Student: The target is a DUF433 domain-containing protein from Actinomycetota, with the sequence MPGGSEAKQQVAFRVRARTLAHLKRRVRETGRSQTDLAERYLEEGLRLDEHPLIVFRDGAAGRRPGLAGSRLDVWQAVETVRQNGSVEEAAAYLESPVEKVQAAMRYYVEYTDEIDDWISRAQALAEREQATWRRQQELVG
The binder is a nanobody, numbered straight along its chain, and it starts as QVQLVESGGGLVQPGRSLRLSCAASGYTSDFFPVAWYRQAPGKQRELVASIILDSFEDYADSVKGRFTISRDNGKNTVYLQMNSLKPEDTAVYYCNVRRGNYWGQGTQVTVSS

In silico complex, binder last:
Amino acid sequence: MPGGSEAKQQVAFRVRARTLAHLKRRVRETGRSQTDLAERYLEEGLRLDEHPLIVFRDGAAGRRPGLAGSRLDVWQAVETVRQNGSVEEAAAYLESPVEKVQAAMRYYVEYTDEIDDWISRAQALAEREQATWRRQQELVG
Amino acid sequence: QVQLVESGGGLVQPGRSLRLSCAASGYTSDFFPVAWYRQAPGKQRELVASIILDSFEDYADSVKGRFTISRDNGKNTVYLQMNSLKPEDTAVYYCNVRRGNYWGQGTQVTVSS
Repeated sequence: MPGGSEAKQQVAFRVRARTLAHLKRRVRETGRSQTDLAERYLEEGLRLDEHPLIVFRDGAAGRRPGLAGSRLDVWQAVETVRQNGSVEEAAAYLESPVEKVQAAMRYYVEYTDEIDDWISRAQALAEREQATWRRQQELVG
Repeated sequence: QVQLVESGGGLVQPGRSLRLSCAASGYTSDFFPVAWYRQAPGKQRELVASIILDSFEDYADSVKGRFTISRDNGKNTVYLQMNSLKPEDTAVYYCNVRRGNYWGQGTQVTVSS
């Protein structure tokens, strides 16, 4: 599975002019390459077919999966399950329908390393912000 | 390193049951997703069941109600109880620890008259 699936392969297909014009507008708006956006949208579309309660959101830390109709990101729901020990307790803590937390967990099973990376990055950022805040308090005090 | 050993496969008649085991050695955690996959000849590998902690279990539609994933008290062995087996369940079954993407070598299940 790993290795071979990591290598990029060329695909070619024709798209309607309207679709290509839309893609080119997104290229200009985001500054990302046409190839990067096309690959992103194809991957996300395929994922949404299997995970209909997920949406993809842009943010300062990058594009990430979130839960539709909620401010929660998938990584937050997953981390909350880990901290609370069960899906049911996490849903109660988050004040979220259990089905949304279950959808996050189902996504996590399939994209485990991706979500673990989001959790790790979020933890590292929180630690840096705490350290900066503590140093600022020491300088004020 | 995580090492996984599947066992419990075999040849059985339709309608019978088998219990597959996945014994893990090395570092593991009950939060790490563990999944069973299967691959029939000429087919793509497909997810069968997954477990996280004791509180989240998920199943492919084709096995729902017939298969049950579970974990032992020591949390180092994951089971797949397969009831009401059908010929279309014939496949090599693989255990996978999702974090770090560790796989076992697989165990053959054949359901045939």
Where does it sit on the target?

Tutor: Mostly on the target's helices. A greasy patch there includes Val78, Val81, Met105, Tyr108 and Val109, with Arg82 and Arg106 beside it and the acidic residues Asp113 and Asp116 further along. Gly85 and Ser86 lie in a loop. In the starting binder, Phe31 and Pro33 of CDR1 and Ser50, Ile52 and Phe56 of CDR2 cover the greasy part. Asp58 pairs with the target's Arg106, and Arg98 and Arg99 of CDR3 reach the far end. Everything we discuss, poses and verdicts alike, is computed; nobody has measured an affinity here.

Student: Asp58 is in CDR2. Do you label the D58E variant a gain, a loss or neutral for binding?

Tutor: A predicted loss. Asp58 packs on the target's Arg106 and forms a salt bridge with it, and Glu58 does both as well. The listed contacts therefore don't explain the drop. Glu carries the same charge on a longer side chain, so perhaps the extra length fits less well. The parent sequence stays as it is.

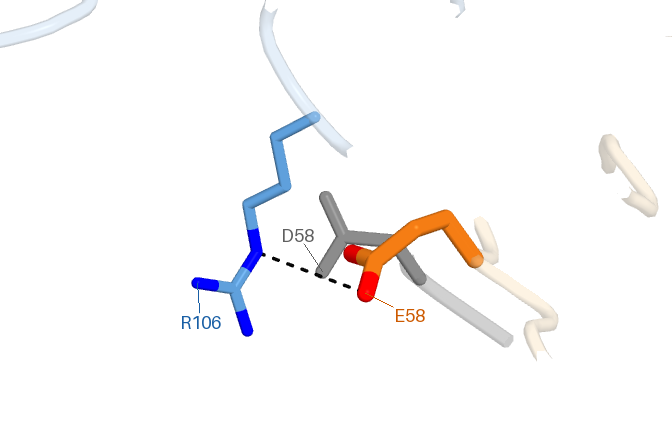
The D58E swap beside the target's Arg106, with the old side chain gray, the new one orange and the target blue. These views use one predicted model apiece and draw its polar contacts as dashes; the discussion ignores those that don't recur across predictions.

Student: Next is S55D, also in CDR2. Is it a help, a hindrance or neither for binding the target?

Tutor: A hindrance, according to the model. Ser55 packs on the target's Ser86, and its side chain hydrogen-bonds to the backbone of Val87. Asp55 keeps no steady contact with the target, and the binder's Ile52 also loses its packing on Tyr108. Losing that hydrogen bond is a likely part of the cost. Ser55 stays.

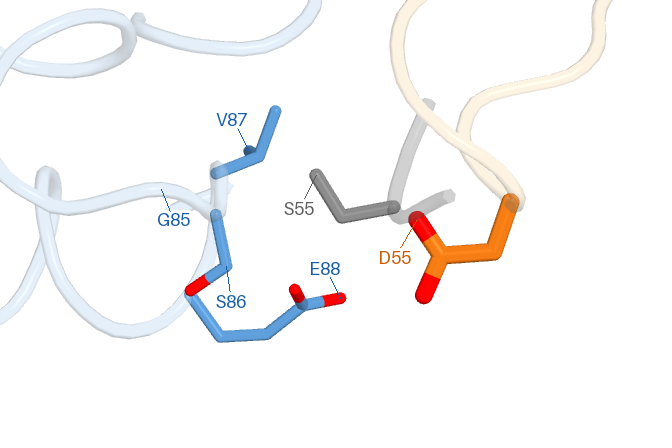
The S55D swap near the target's Gly85, Ser86, Val87 and Glu88.

Student: What happens to binding when the binder carries I52L?

Tutor: It probably deteriorates, and by a lot. Ile52 sits in the middle of CDR2 and packs on the target's Met105, Tyr108 and Val109. With Leu52 the model can't settle on a reliable pose, so there are no new contacts to read. Leu is just as greasy and about as large, but it branches differently, which suggests that side-chain shape matters here. The parent sequence is unchanged.

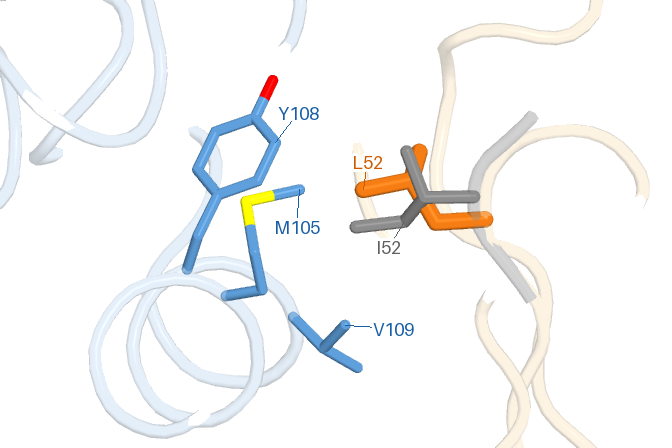
The I52L swap near the target's Met105, Tyr108 and Val109.

Student: Should I prioritize F31Y + S50D, one swap in CDR1 and one in CDR2?

Tutor: No, deprioritize it; the predicted fall is large. Phe31 packs on the target's Val78, Val81, Arg82 and Tyr108, while Ser50 packs on Val109. The variant has no trustworthy pose. Both swaps add polarity against a largely greasy surface, and Asp adds a charge too, which may be the problem. Since they come together, neither can be blamed alone. Both original residues stay.

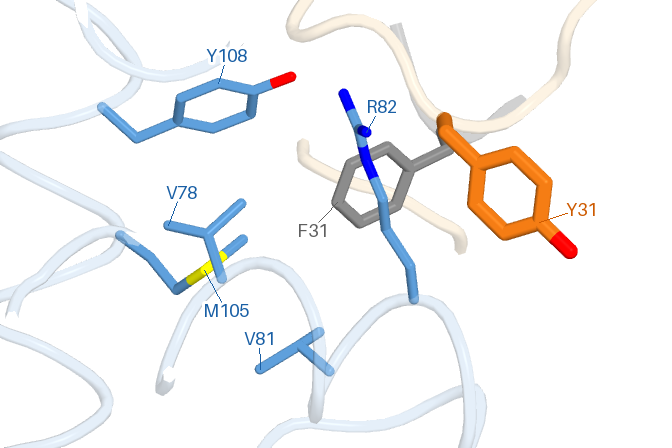
The F31Y swap near the target's Val78, Val81, Arg82, Met105 and Tyr108.

Student: R99P is in CDR3, where Arg99 makes a salt bridge with the target's Asp116. Gain, loss or neutral?

Tutor: A predicted gain, even though Pro99 gives up that salt bridge and has no steady contact of its own. The binder shifts on the target. Phe32 now packs on Arg82, Phe56 adds Val109, and Asp58 packs on Val109 instead of Arg106. In exchange, Phe31 leaves Tyr108 and Ser50 leaves Val109. That is a mixed trade, and it doesn't clearly explain the improvement. R99P is carried forward into the parent sequence.

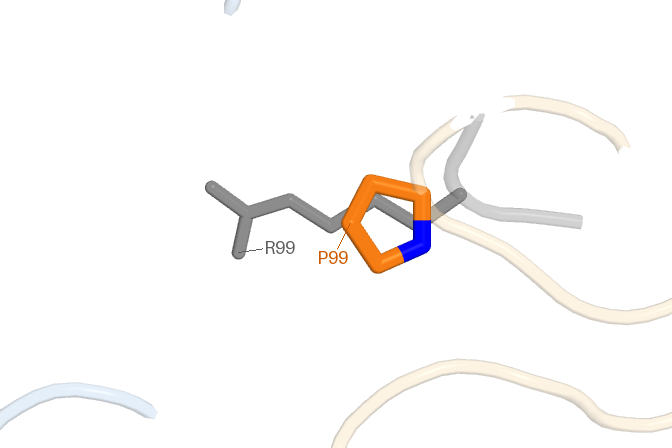
The R99P swap, with the old binder laid onto the new pose and no target residue close enough to be drawn.

Student: With Pro99 in place, what about E57H in CDR2: a help, a hindrance or neither?

Tutor: Neither, really, as far as the model can tell. Glu57 only grazes the target's Val109, and His57 has no steady contact. The pose shifts: Phe31 gains Val78, Met105 and Tyr108, while Phe32 loses Arg82, and Phe56 and Asp58 lose Val109. A side chain at the rim, with little to lose, probably has little influence. The swap is not kept.

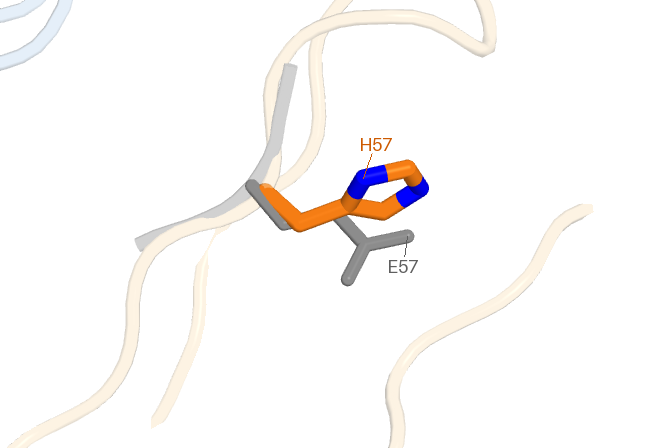
The E57H swap, with the old binder laid onto the new pose and no target residue close enough to be drawn.

Student: What happens to binding when the binder carries L53G, again in CDR2?

Tutor: It probably improves. Leu53 packs on the target's Gly85 in the starting design, but in the current parent sequence it has no steady contact, and neither does Gly53. The change is elsewhere: Phe31 gains Val78, Met105 and Tyr108, while Phe32 loses Arg82 and Asp58 loses Val109. Asp58 also moves away from the target's Glu110, and easing that clash of like charges may help. The parent sequence now carries L53G and R99P.

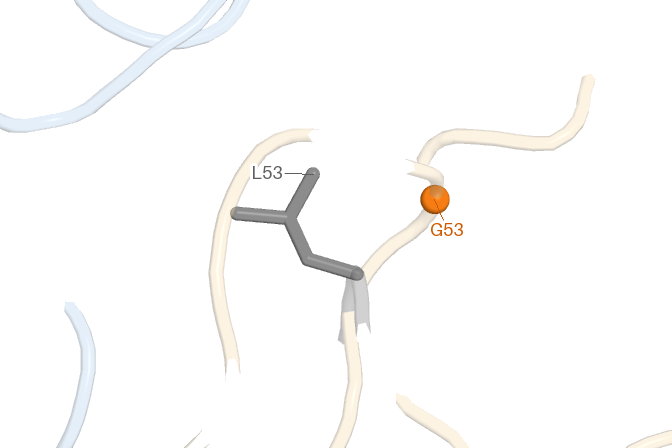
The L53G swap, with no target residue close enough to be drawn.

Student: Should I prioritize D30S + D58V, in CDR1 and CDR2?

Tutor: No; binding is expected to fall sharply. Asp30 has no steady contact, and neither does Ser30. Asp58 is back on the target's Arg106 in this parent sequence, salt bridge included, whereas Val58 packs on Val109. Phe31 slides off Val78, Val81 and Arg82 towards Asn84 and Gly85, and Pro33 picks up Arg82. The lost salt bridge is a plausible cause, but this variant can't separate the two swaps. Neither is kept.

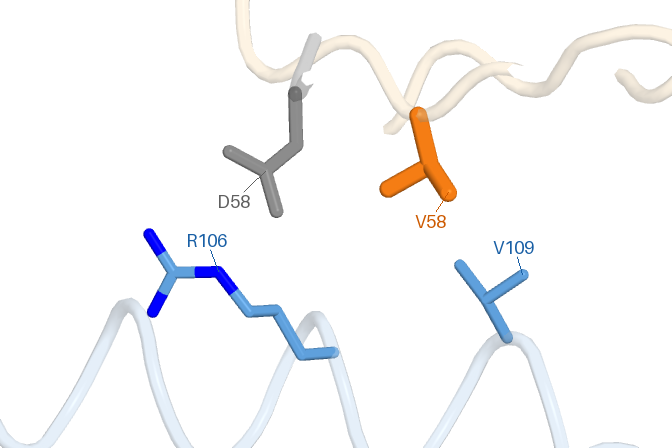
The D58V swap from the paired variant, near the target's Arg106 and Val109.

Student: Then take D58V by itself. Gain, loss or neutral?

Tutor: A loss, and again a large one by prediction. Val58 trades the salt bridge with the target's Arg106 for packing on Val109, and Phe31 again leaves Val78 and Val81, this time with Met105, for Asn84 and Gly85. So D58V is enough for a large drop without D30S. An uncharged side chain can't pair with Arg106, which probably matters in this pose. Asp58 stays.

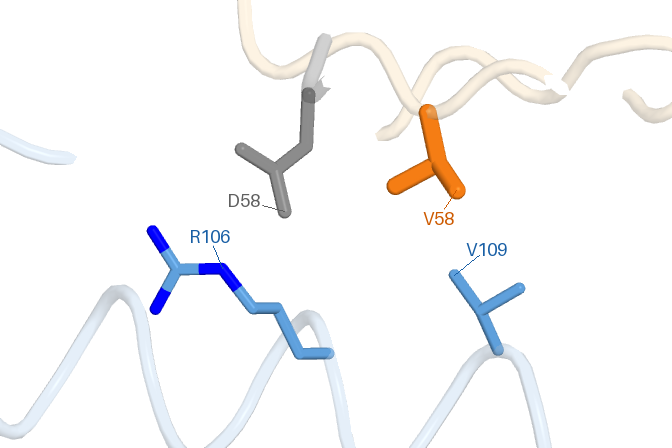
The D58V swap on its own, near the target's Arg106 and Val109.

Student: Is P33L + R98F, in CDR1 and CDR3, a help, a hindrance or neither?

Tutor: A hindrance, the model suggests. Leu33 packs on the target's Tyr108, Val109 and Thr112, just as Pro33 does. Arg98 packs on Glu110 and Thr112, and its side chain hydrogen-bonds to the backbone of Glu110; Phe98 keeps only Thr112. Phe32 also replaces Phe31 on Val78, Val81 and Arg82. The missing hydrogen bond may count, though the swaps aren't tested separately. The parent sequence stands.

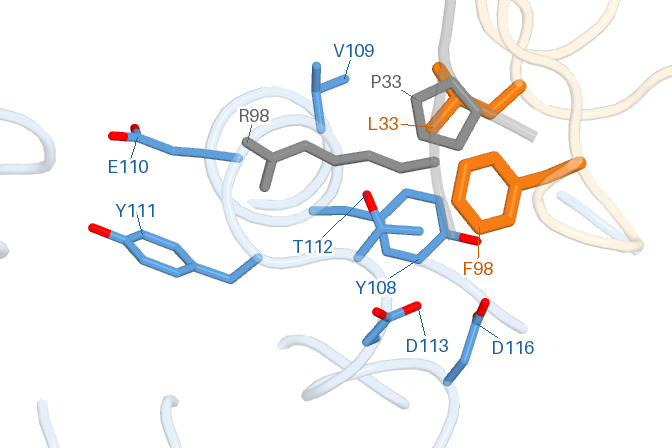
The P33L and R98F swaps near the target's Tyr108, Val109, Glu110, Tyr111, Thr112, Asp113 and Asp116.

Student: What happens to binding with S50R + R98T, in CDR2 and CDR3?

Tutor: It probably deteriorates badly. Ser50 packs on the target's Val109, and Arg98 holds Glu110 and Thr112 as before. The variant gives no dependable pose, so the new side chains' contacts are unknown. One swap puts a charge against a greasy residue and the other removes a long, charged side chain; either could hurt, and the pair can't tell us which. Ser50 and Arg98 remain.

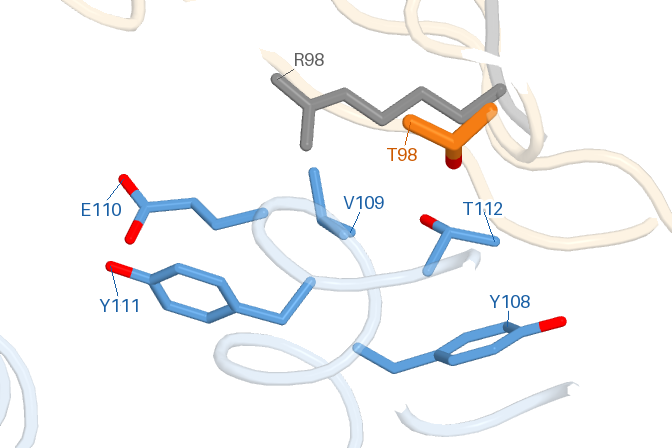
The R98T swap laid onto the earlier design's pose, near the target's Tyr108, Val109, Glu110, Tyr111 and Thr112.

Student: Should I prioritize P33Y + S50Y, in CDR1 and CDR2?

Tutor: Yes, prioritize it; predicted binding rises. Tyr33 packs on the target's Tyr108, giving up Pro33's contacts with Val109 and Thr112. Tyr50 packs on Val109, as Ser50 does. The pose shifts so that Phe32 takes over Val78, Val81 and Arg82 from Phe31. Two larger aromatic side chains probably suit this greasy patch, but the credit can't be divided. The parent sequence now carries P33Y, S50Y, L53G and R99P.

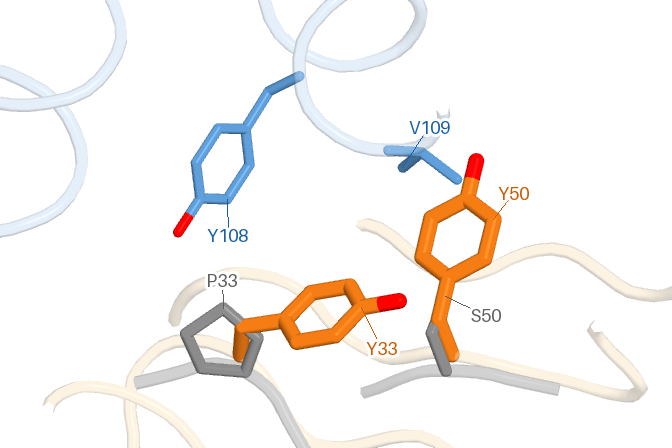
The P33Y and S50Y swaps, with the old binder laid onto the new pose, near the target's Tyr108 and Val109.

Student: Now D54Y, at the CDR2 tip. Gain, loss or neutral?

Tutor: A loss, predicted to be large. Asp54 packs on the target's Gly85 and shares a backbone-to-backbone hydrogen bond with it, even though its negative charge lies close to the target's Glu89. Tyr54 removes that awkward charge but only grazes Gly85. The lost hydrogen bond and packing probably outweigh the relief, perhaps because Tyr is too bulky here. Asp54 stays.

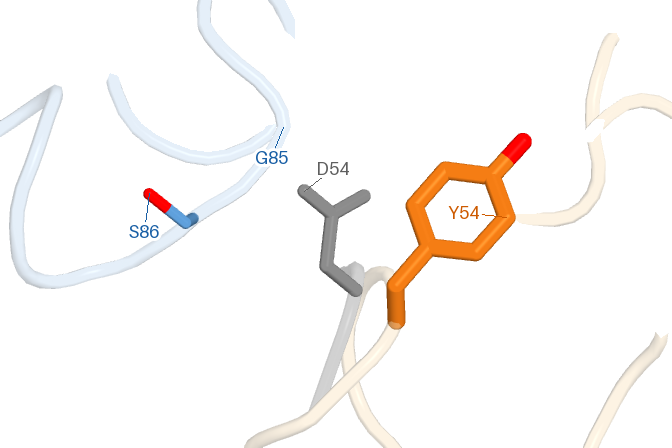
The D54Y swap near the target's Gly85 and Ser86.

Student: Is Y33A a help, a hindrance or neither?

Tutor: A hindrance, by the model's reckoning. Tyr33 packs on the target's Tyr108, while Ala33 hardly reaches it. Leu47, a framework residue of the binder, gains Val109, but that doesn't make up the difference. Ala is small and has no ring, so the lost packing is the likely reason. Because this swap is tested alone, it supports Tyr33 itself. The parent sequence keeps it.

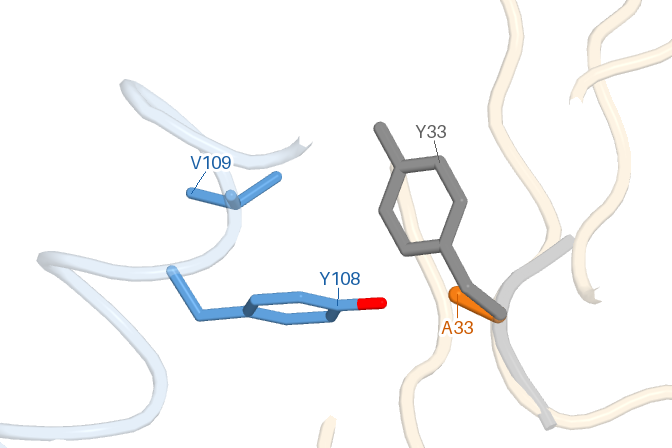
The Y33A swap near the target's Tyr108 and Val109.

Student: What happens to binding with Y50S + D58I, both in CDR2?

Tutor: It probably stays about level. Ser50 makes only slight contact with the target's Val109, where Tyr50 packs. Asp58 has no steady contact in this parent sequence, so there is no salt bridge to lose, and Ile58 packs on Arg106 and Val109. Leu47 gains Val109, and Ile52 gains Tyr108 and Val109. The new greasy packing may offset what Tyr50 gave, but the pair hides each swap's share. Neither is carried forward.

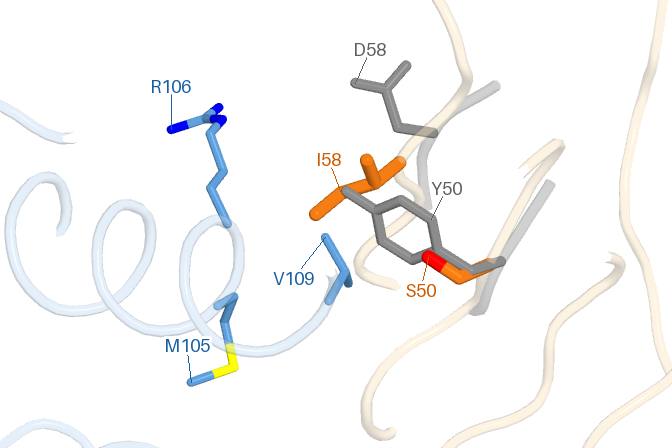
The Y50S and D58I swaps near the target's Met105, Arg106 and Val109.

Student: Should I prioritize Y33P + R98I, in CDR1 and CDR3?

Tutor: No, deprioritize it; a steep fall is predicted. In this parent sequence Arg98 packs on the target's Thr112 and forms salt bridges with Asp113 and Asp116. Ile98 packs on Met105 and Tyr108 instead, Pro33 moves from Tyr108 to Met105, and the whole binder adopts a different pose. Ile can't pair with the two acids, which probably contributes, though Tyr33 is lost as well. Both residues stay.

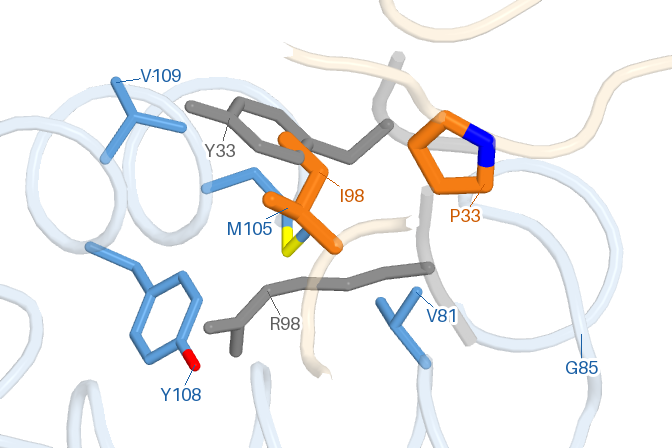
The Y33P and R98I swaps, with the old binder laid onto the new pose, near the target's Val81, Gly85, Met105, Tyr108 and Val109.

Student: G53Q + R98N changes CDR2 and CDR3. Gain, loss or neutral?

Tutor: A loss, and a large one in the predictions. Gln53 looks busy: its side chain hydrogen-bonds to the backbone of the target's Val81 and Arg82, and it packs on Gly85. Tyr33 and Pro99 gain contacts too. But Asp54 loses its hold on Gly85, and Asn98 only skims Tyr108, Thr112 and Asp116. Asn has no charge to replace Arg98's salt bridges, a likely cost, though the swaps remain entangled. The parent sequence is unchanged.

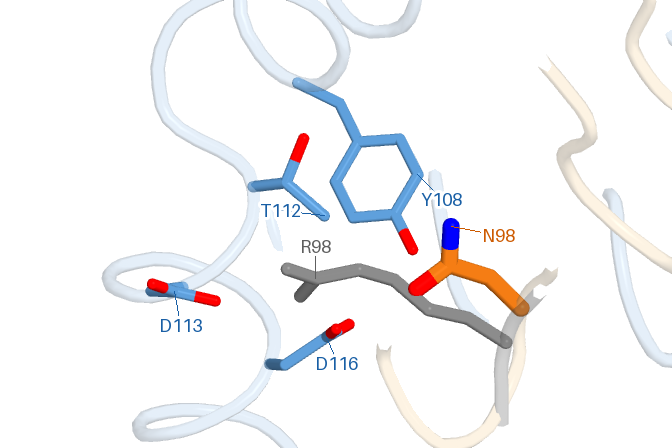
The R98N swap near the target's Tyr108, Thr112, Asp113 and Asp116.

Student: And F32V, in CDR1: a help, a hindrance or neither?

Tutor: A hindrance, with a large predicted drop. Phe32 packs on the target's Val78, Val81, Arg82 and Tyr108. With Val32 the model finds no pose it can trust. Val is greasy too, but smaller and without a ring, so it probably can't cover the same area. Phe32 stays.

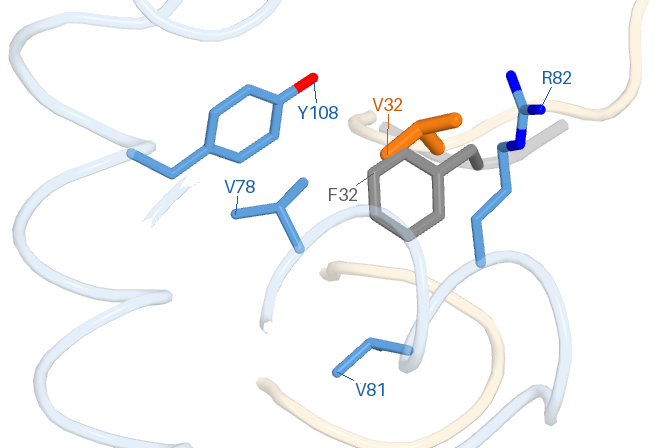
The F32V swap near the target's Val78, Val81, Arg82 and Tyr108.

Student: So which design is the overall best?

Tutor: The parent sequence with P33Y, S50Y, L53G and R99P, predicted to be far better than the start. Its full sequence is QVQLVESGGGLVQPGRSLRLSCAASGYTSDFFYVAWYRQAPGKQRELVAYIIGDSFEDYADSVKGRFTISRDNGKNTVYLQMNSLKPEDTAVYYCNVRPGNYWGQGTQVTVSS
Its modelled interface is confident. Besides the contacts we've covered, the side chain of framework Arg45 hydrogen-bonds to the backbone of the target's Met1, and framework Trp103 packs on Pro2.

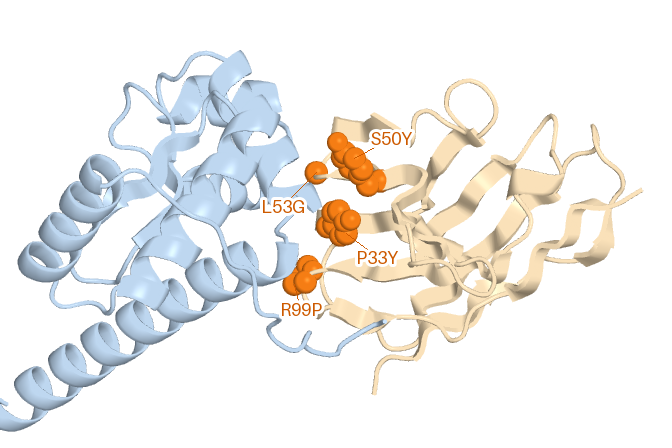
The whole final complex, with the target pale blue, the binder pale orange and the side chains that differ from the start shown as orange spheres.

Student: What, then, does this target want from a binder?

Tutor: The predictions favor greasy, well-shaped side chains over the helical patch. Phe32 should stay a large aromatic, Ile52 should stay Ile, and Tyr33 is better than Ala. Tyr50 arrives together with Tyr33, and swapping it back alongside D58I changes little, so its own value is unsettled.

Position 98 favors Arg, facing Asp113 and Asp116. Phe, Thr, Ile and Asn all lose there, though always with a second swap. Arg99, by contrast, is better as Pro, so not every salt bridge is worth keeping.

At the CDR2 tip, keep Asp54 against Gly85, keep Ser55 rather than Asp, and prefer Gly53 to Leu. Gln53 fails only in company with R98N, so that case is open. Position 58 depends on the pose: Asp is favored while it pairs with Arg106, but Ile is tolerated, alongside Y50S, once that pairing is gone.

Avoid trimming the aromatics, bulk at position 54 and loss of the positive charge at 98. Be wary of polar or charged swaps facing the greasy patch: F31Y + S50D and S50R + R98T both fare badly, although neither pair shows which swap is at fault.